# Questions and answers on an antibody that grips a phenylalanine and its charged neighbours

What stands out on this target, a hydrolase from *Hymenobacter lapidiphilus*? A phenylalanine on a surface strand, with an acidic residue two places along and a histidine nearby.

Target: MTPNRHGNYPCPCCGFYTLETPPDNTFDICPVCFWEDDGVQLGNPTYAGGANMLSLEQARQHFAQHGSCEPGMQPHVRRPLADELPD

The binder is an antibody Fv, a heavy and a light chain, each numbered sequentially from its first residue.

Starting binder, heavy then light: VH: EVKLEESGGGLVQPGGSMKLSCVASGFNFSSAYMNWVRQSPEKGLEWVAEILSKAMGYGTHYAESVKGRFTISRDDSKSSVYLQMNNLRPEDTGIYYCTRGGKLGLAYWGQGTLVTVSA VL: DIVLTQSPASLAVSLGQRATISCRASESVTEEGYSLLNWFQQKPGQPPKLLIYSASNLASGVPARFSGSGSGTDFSLNIHPMEEDDIAMYFCQQSKNEPPTFGGGTKLEIK

A model of the two together, with the target as the first chain:
Amino acid sequence: MTPNRHGNYPCPCCGFYTLETPPDNTFDICPVCFWEDDGVQLGNPTYAGGANMLSLEQARQHFAQHGSCEPGMQPHVRRPLADELPD
Amino acid sequence: EVKLEESGGGLVQPGGSMKLSCVASGFNFSSAYMNWVRQSPEKGLEWVAEILSKAMGYGTHYAESVKGRFTISRDDSKSSVYLQMNNLRPEDTGIYYCTRGGKLGLAYWGQGTLVTVSA
Amino acid sequence: DIVLTQSPASLAVSLGQRATISCRASESVTEEGYSLLNWFQQKPGQPPKLLIYSASNLASGVPARFSGSGSGTDFSLNIHPMEEDDIAMYFCQQSKNEPPTFGGGTKLEIK
Repeated sequence: MTPNRHGNYPCPCCGFYTLETPPDNTFDICPVCFWEDDGVQLGNPTYAGGANMLSLEQARQHFAQHGSCEPGMQPHVRRPLADELPD
Repeated sequence: EVKLEESGGGLVQPGGSMKLSCVASGFNFSSAYMNWVRQSPEKGLEWVAEILSKAMGYGTHYAESVKGRFTISRDDSKSSVYLQMNNLRPEDTGIYYCTRGGKLGLAYWGQGTLVTVSA
Repeated sequence: DIVLTQSPASLAVSLGQRATISCRASESVTEEGYSLLNWFQQKPGQPPKLLIYSASNLASGVPARFSGSGSGTDFSLNIHPMEEDDIAMYFCQQSKNEPPTFGGGTKLEIK
């Protein structure tokens, strides 16, 4: 996994470079989409019910449609910052 | 394993001040949202305050009943969250729990610290 | 604020029998087919412990005798068979709207 020019790593759900370390079961929460890094759900993108209610596949679709990884999370997220964009 | 331990509660007169502390371990504290929730016989469980993660600029939110009187803060270097309570009222009496925010609601709770506001 | 009303306030159940606790929300806590309604157990002198999330999903380590059901505004927690370890207060909680709010609790005892 390749960081952007600012040393940030992509969130598995939204793709923005919001993570300070590679996603590897850290349980860090992405500030743009609110996805919580769960290694089981990352390794099994159809698995729901880990740290996140939705599976990774479902969460990606929900972000694309609604701007957060899951229902009810919009008040907890923000737009990506300049250093969180891909190169 | 996640651990949360509150301290700082006690007896205080109405109009007084008190600061609660909570020390956390077992997770990346700087990436977590942290909350205070209180419990009393009269009002039951009541959310009090939230402080967002470092990545969210440490934003804060308060219940209307405490806005302007309580201040939540954190020190990520000490894995600690605090609640400064000013101008305390008898209705603020209760057990105050520190909780880790997250998607599964309030899944991680400390043991609580008792605050008694009484003349 | 979404008001959660639990019934009954107190319930006594014989060992091995079924306990059913209801939670009614003042407005829907279901969004896009997902119910943002949780159940907590609280034993004397302890903090609340998560039992059920999203109306029907068991939290890690929770025995299968616990189950949750419902959608919209009406939810139930079911315990079958009742065991001595289940003597506690039970609370529902919603996270659909800010602020998160809790039900008033149901005290569960052995008959």

That phenylalanine is F34, the acid is E36 and the histidine is H76. In the starting model, heavy Y33 and K103 reach F34, heavy R100 pairs with E36, and heavy N28 and S31 meet D28. The light chain covers another patch, around H62, H66, L54 and P71.

Can any of this be taken as measured? No: the structures, and every gain, loss or unchanged result below, are computed estimates. Each mutant is compared with the working design, the best one so far.

## Heavy Y33F and K103P, light E32D

Heavy Y33, in CDR-H1, lies against the target's F34 and H76 and hydrogen-bonds to the backbone of H76. Heavy K103, in CDR-H3, forms a salt bridge with E70, hydrogen-bonds to N52 and the F34 backbone, and touches F34 and M73. Light E32, in CDR-L1, hydrogen-bonds to H62 and sits against H62, H66 and P71. How does changing all three alter binding?

It is predicted to strengthen it, so all three substitutions enter the working design. F33 keeps its place against F34 and H76 without the hydrogen bond. P103 gives up the lysine's polar contacts and rests on F34, E36 and N52, while D32 keeps everything E32 had. Perhaps less polar side chains suit the surface around F34, but the three changes are not separated here.

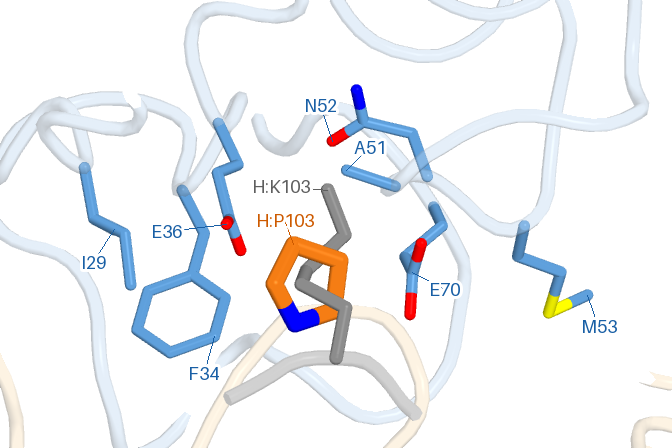
Heavy K103P near target residues F34, E36, N52 and E70, with the old side chain gray, the new one orange and the target's residues blue. The close-ups each come from a single predicted structure, whose polar contacts are dashed; the discussion ignores those that don't recur across predictions.

## Light Y34A

Light Y34, in CDR-L1, spreads its ring over the target's M53, L54 and P71. Does cutting it back to alanine leave the affinity intact?

Yes, the predicted affinity is about the same, and the working design keeps its tyrosine. A34 touches only P71, and a few neighbouring contacts vanish too, including light S54 against M53. The contacts alone would suggest a loss, so they don't explain this result.

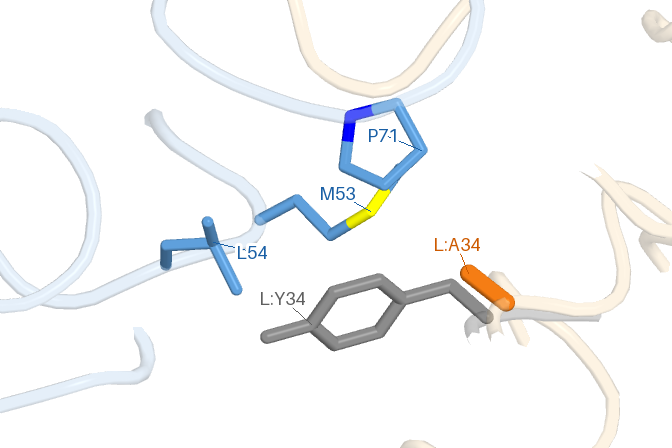
Light Y34A near target residues M53, L54 and P71.

## Heavy S30K and L52R

Heavy S30, in CDR-H1, has no steady contact with the target. Heavy L52, in CDR-H2, only grazes H76. What's the verdict on replacing both with long, positively charged residues?

Favourable: binding is predicted to improve, and both substitutions are carried forward. K30 forms a salt bridge with the target's E20, and R52 hydrogen-bonds to H76 and to the backbone of P75. A hydrogen bond from heavy E50 to H76 is lost. The likely reason is that two nearly idle positions now make polar contacts, though their shares can't be told apart.

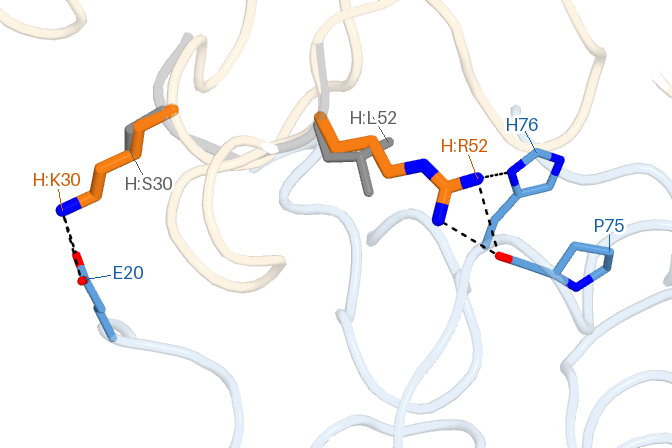
Heavy L52R and S30K near target residues E20, P75 and H76.

## Heavy F33Y, light Y53Q

Heavy F33 now lies against the target's F34 and H76. Light Y53, a framework residue, touches M53 and hydrogen-bonds to the backbone of A48. How does the pair of substitutions change binding?

It is expected to weaken it, so neither is kept. Y33 recovers the hydrogen bond to the H76 backbone and still covers F34 and H76. Q53 keeps M53 but loses the bond to A48, and heavy L104 drops its own contact with M53. The regained hydrogen bond evidently doesn't make up for the rest, though the pair leaves open which substitution costs more.

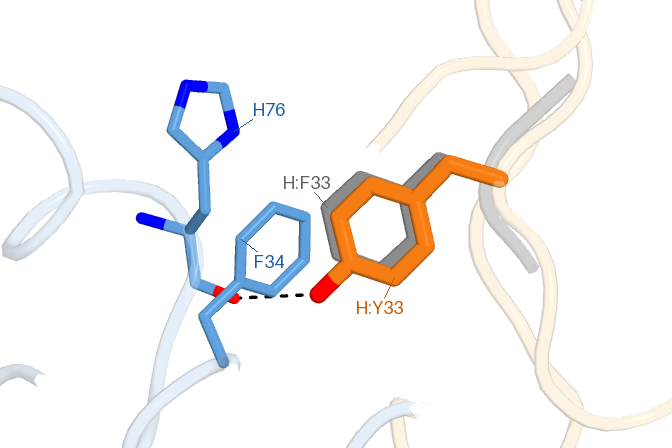
Heavy F33Y near target residues F34 and H76.

## Light L36Y

Light L36, in CDR-L1, rests on the target's M53 and P71. Is affinity left intact when a tyrosine takes its place?

No, affinity is predicted to drop, and L36 stays. Y36 meets P71 and G72 and adds a hydrogen bond to the G72 backbone, but M53 is lost. Light D32 also loses its contacts with H62 and H66. As this is a single substitution, the loss belongs to it; the larger, more polar side chain probably disturbs its neighbours.

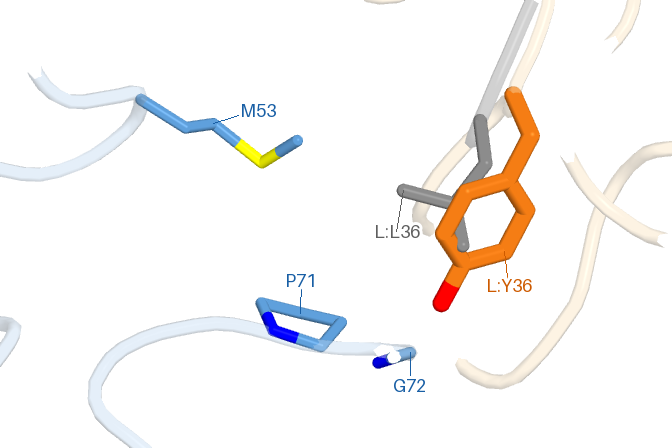
Light L36Y near target residues M53, P71 and G72.

## Heavy P103K, light E31Y

Heavy P103 sits against the target's F34, E36 and N52. Light E31, in CDR-L1, touches P71 and hydrogen-bonds to the backbone of G72. What's the verdict on this mutant, which puts lysine back at 103 and a tyrosine at light 31?

Unfavourable, with weaker binding predicted; the working design is unchanged. K103 regains its salt bridge with E70 and its hydrogen bonds to N52 and the F34 backbone. Y31 bonds to H66 and Q74 and rests on H66 and P71. Yet heavy L104 loses A51 and N52, and light D32 loses its bond to H62. New polar contacts seem not to repay those losses, whichever substitution causes them.

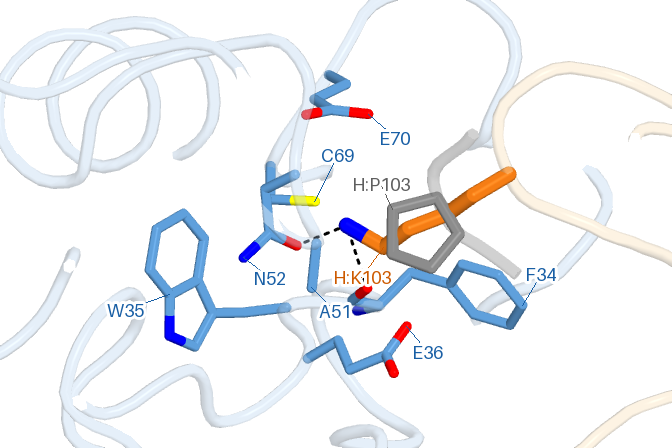
Heavy P103K near target residues F34, E36, N52 and E70.

## Heavy R100N and G102V, light S54G

Heavy R100, in CDR-H3, forms a salt bridge with the target's E36 and hydrogen-bonds to the backbone of F27. Heavy G102 makes only slight contact with I29, F34 and M73, and light S54, in CDR-L2, touches M53. How do the three substitutions together affect binding?

They are predicted to erode it badly, and none is adopted. N100 and G54 find no steady partner. V102 does gain F34, but heavy P103 loses E36 and N52, and L104 loses A51. A likely contributor is that asparagine has no charge to pair with E36, though the mutant doesn't isolate it.

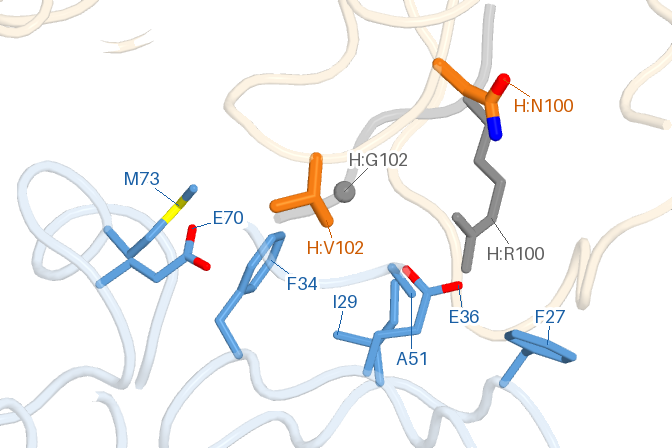
Heavy G102V and R100N near target residues F27, F34, E36 and M73.

## Heavy K30V and F33D

Heavy K30 holds its salt bridge with the target's E20, and heavy F33 covers F34 and H76. Does affinity survive valine at 30 and aspartate at 33?

No, the model expects it to fall, and K30 and F33 remain. V30 touches nothing steadily, and D33 only brushes F34. Heavy R52 shifts from P75 to the backbone and side chain of H76. The chemistry fits: valine has no charge to offer E20, and aspartate has no aromatic ring to lay against F34.

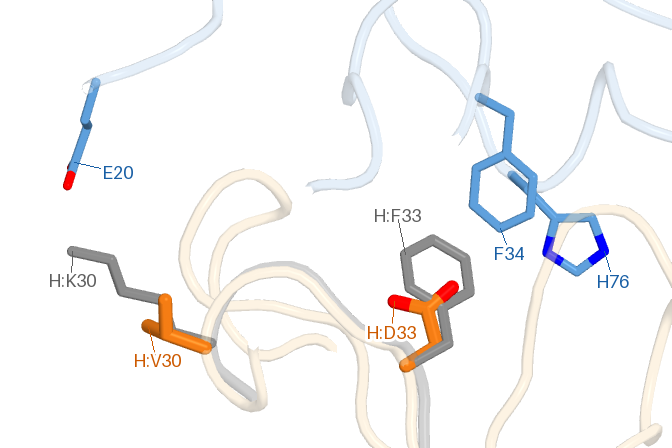
Heavy F33D and K30V near target residues E20, F34 and H76.

## Heavy G101L

Heavy G101, in CDR-H3, has no side chain and just grazes the target's I29. What's the verdict on giving this position a leucine?

Favourable: binding is predicted to improve, and L101 joins the working design. It lies against F34 and H76. Some contacts go, among them the hydrogen bond from heavy R52 to H76 and light L36's contact with M53. This substitution stands alone, so the gain is its own, probably because a greasy side chain now covers F34.

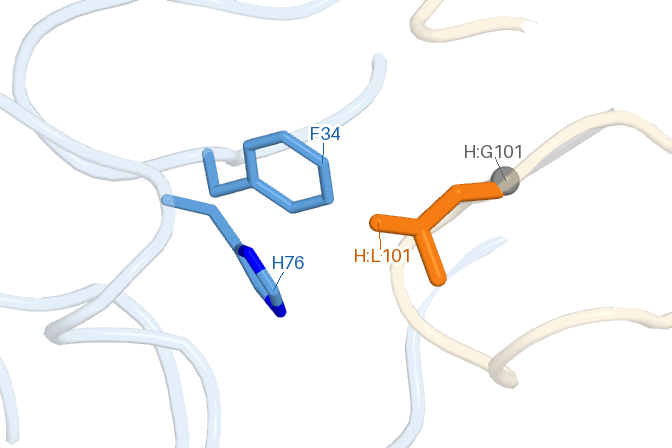
Heavy G101L near target residues F34 and H76.

## Heavy A55S, light E31Y and D32E

Heavy A55, in CDR-H2, rests on the target's P31, and its backbone hydrogen-bonds to R78. Light E31 hydrogen-bonds to the G72 backbone. Light D32 bonds to H62 and lies against H62, H66 and P71. How does binding respond when all three change?

It is predicted to weaken, and the working design stands. S55 keeps both old contacts and adds a side-chain bond to R78. Y31 swaps its hydrogen bond for contact with P71 and G72. E32 bonds to H62 and Q74 but otherwise touches only H66. Heavy S31 and M56 also lose contacts with D28 and P31. The list is mixed and singles out no culprit.

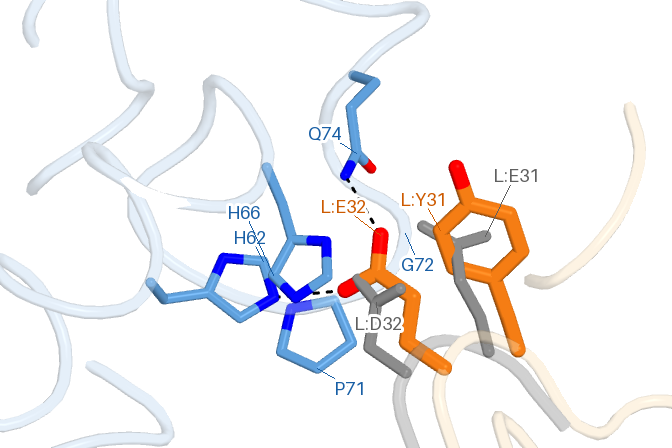
Light D32E and E31Y near target residues H62, H66, P71, G72 and Q74.

## Heavy R52I and L104N

Heavy R52 hydrogen-bonds to the backbone of the target's P75, and heavy L104, in CDR-H3, rests on M53. Is affinity intact with isoleucine and asparagine in their places?

No, it is predicted to drop, and both originals stay. I52 has no steady contact, and N104 makes only slight contact with G50, A51 and M53. Heavy L101 also loses F34. Isoleucine can't form the side-chain hydrogen bond, and asparagine is a more polar partner for M53; either could matter.

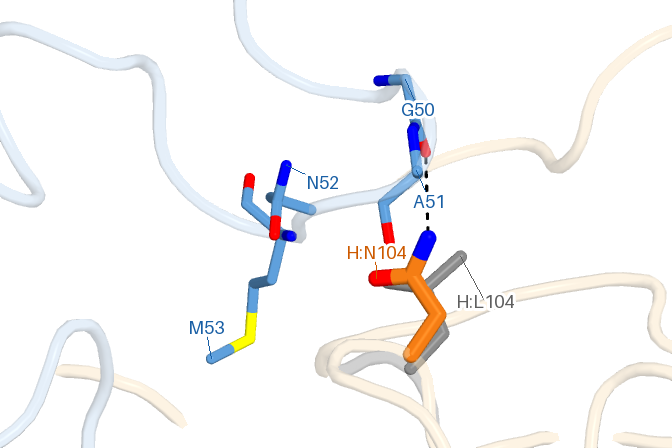
Heavy L104N near target residues G50, A51 and M53.

## Light D32E

Light D32 hydrogen-bonds to the target's H62 and sits against H62, H66 and P71. What's the verdict on the glutamate when it comes alone?

Neutral: predicted binding is about the same, and aspartate is retained. E32 repeats every contact, and the only loss is heavy S31 against D28. Both side chains carry the same negative charge, which probably explains why either serves.

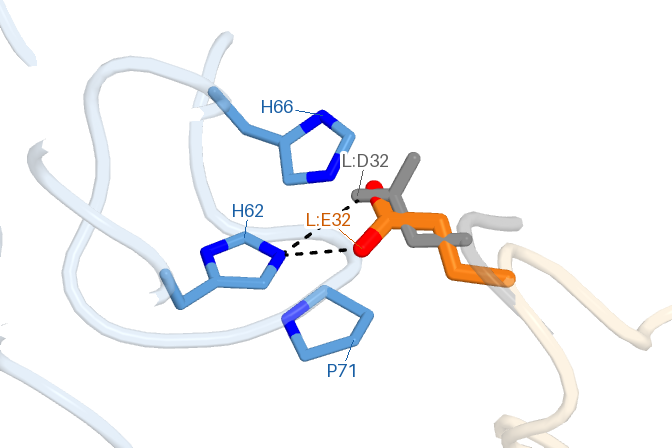
Light D32E near target residues H62, H66 and P71.

## Heavy L101M, light D32S and S95D

Heavy L101 covers the target's F34 and H76. Light D32 holds H62, H66 and P71, while light S95, in CDR-L3, merely grazes G72. In brief, what do these three substitutions do to binding?

They are expected to weaken it, and none is taken up. M101 still covers F34 and H76, but S32 and D95 have no steady contact. Heavy R52 and R100 each gain a hydrogen bond, to H76 and to the F27 backbone. The loss of D32's contacts is the plainest suspect, since serine is shorter and uncharged, but the mutant doesn't prove it.

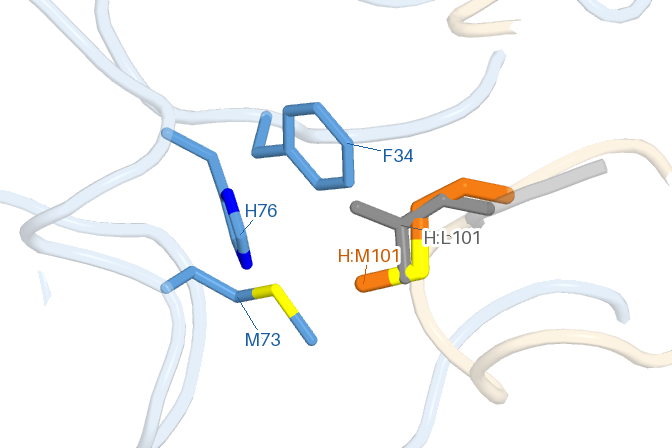
Heavy L101M near target residues F34, M73 and H76.

## Heavy S31N and L104W, light E31R

Heavy S31, in CDR-H1, touches the target's D28 and I29 and hydrogen-bonds to the I29 backbone. Heavy L104 rests on M53, and light E31 bonds to the G72 backbone. Does affinity hold when all three are replaced?

No, a large drop is predicted, and the working design is kept. N31 bonds to D28 instead, W104 still meets M53, and R31 has only slight contact with P71, G72 and Q74. A few contacts appear elsewhere, such as light D32 with Q74. These changes don't account for so large a fall.

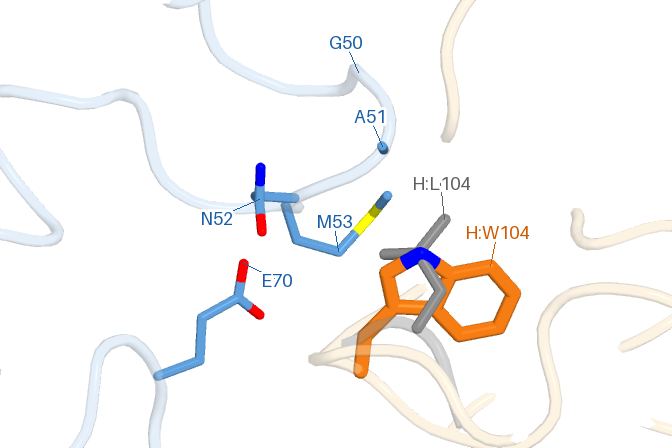
Heavy L104W near target residues A51, N52, M53 and E70.

## Heavy K30R, light L36P

Heavy K30 pairs with the target's E20, and light L36 rests on P71. What's the verdict on arginine and proline here?

Unfavourable, with weaker binding predicted, so K30 and L36 stay. R30 keeps the positive charge but makes no steady contact, and P36 moves to M53. Light E98 gains P75 and H76, while heavy N28, light E31 and light D32 each lose a hydrogen bond. Proline's rigidity may disturb the light-chain loop, though the pair doesn't separate the two effects.

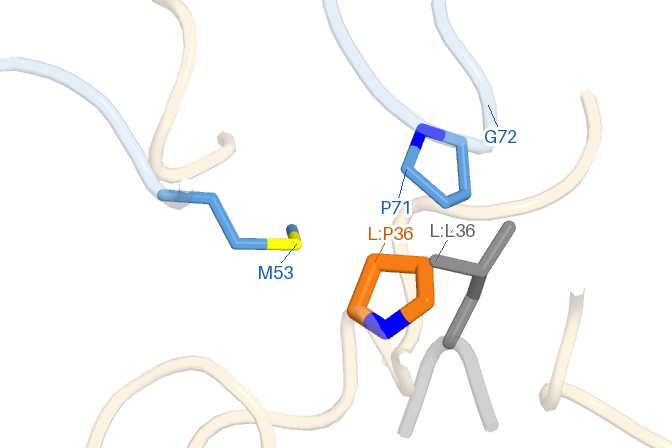
Light L36P near target residues M53, P71 and G72.

## The final design

Which design comes out best? The one carrying heavy S30K, Y33F, L52R, G101L and K103P with light E32D, predicted to bind far better than the start.

Final binder, heavy then light: VH: EVKLEESGGGLVQPGGSMKLSCVASGFNFKSAFMNWVRQSPEKGLEWVAEIRSKAMGYGTHYAESVKGRFTISRDDSKSSVYLQMNNLRPEDTGIYYCTRLGPLGLAYWGQGTLVTVSA VL: DIVLTQSPASLAVSLGQRATISCRASESVTEDGYSLLNWFQQKPGQPPKLLIYSASNLASGVPARFSGSGSGTDFSLNIHPMEEDDIAMYFCQQSKNEPPTFGGGTKLEIK

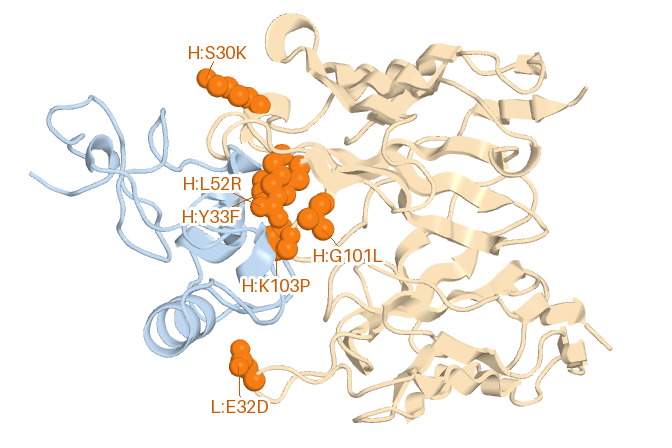
The whole final complex, with the target pale blue, the binder pale orange and the side chains that differ from the start shown as orange spheres.

## What does this target want from a binder?

Around F34 and H76, the predictions favor nonpolar side chains. Leucine at heavy 101 has the clearest support, having been tried alone. Phenylalanine at heavy 33 and proline at heavy 103 fit the same picture: each arrived in a gain, and going back came with a loss, though always alongside other changes.

Around that patch, charge should match charge. Lysine at heavy 30 suits E20, arginine at heavy 100 suits E36, and arginine at heavy 52 reaches P75. Every mutant that removes one of them is predicted to be weaker, but always in company.

On the light chain, position 32 wants an acid facing H62; aspartate and glutamate serve about equally. Leucine at 36 is better than tyrosine, and probably than proline. Position 34 is tolerant, since alanine does as well as tyrosine. Glutamate at 31 is the safer choice, as its replacements appear only in weaker mutants.

What is best avoided? An acid at heavy 33, a neutral side chain at heavy 100, and asparagine or tryptophan at heavy 104, all with the doubt that combined changes leave. Nor should contacts simply be counted: several mutants gain hydrogen bonds, even a salt bridge, and are still predicted to bind less well.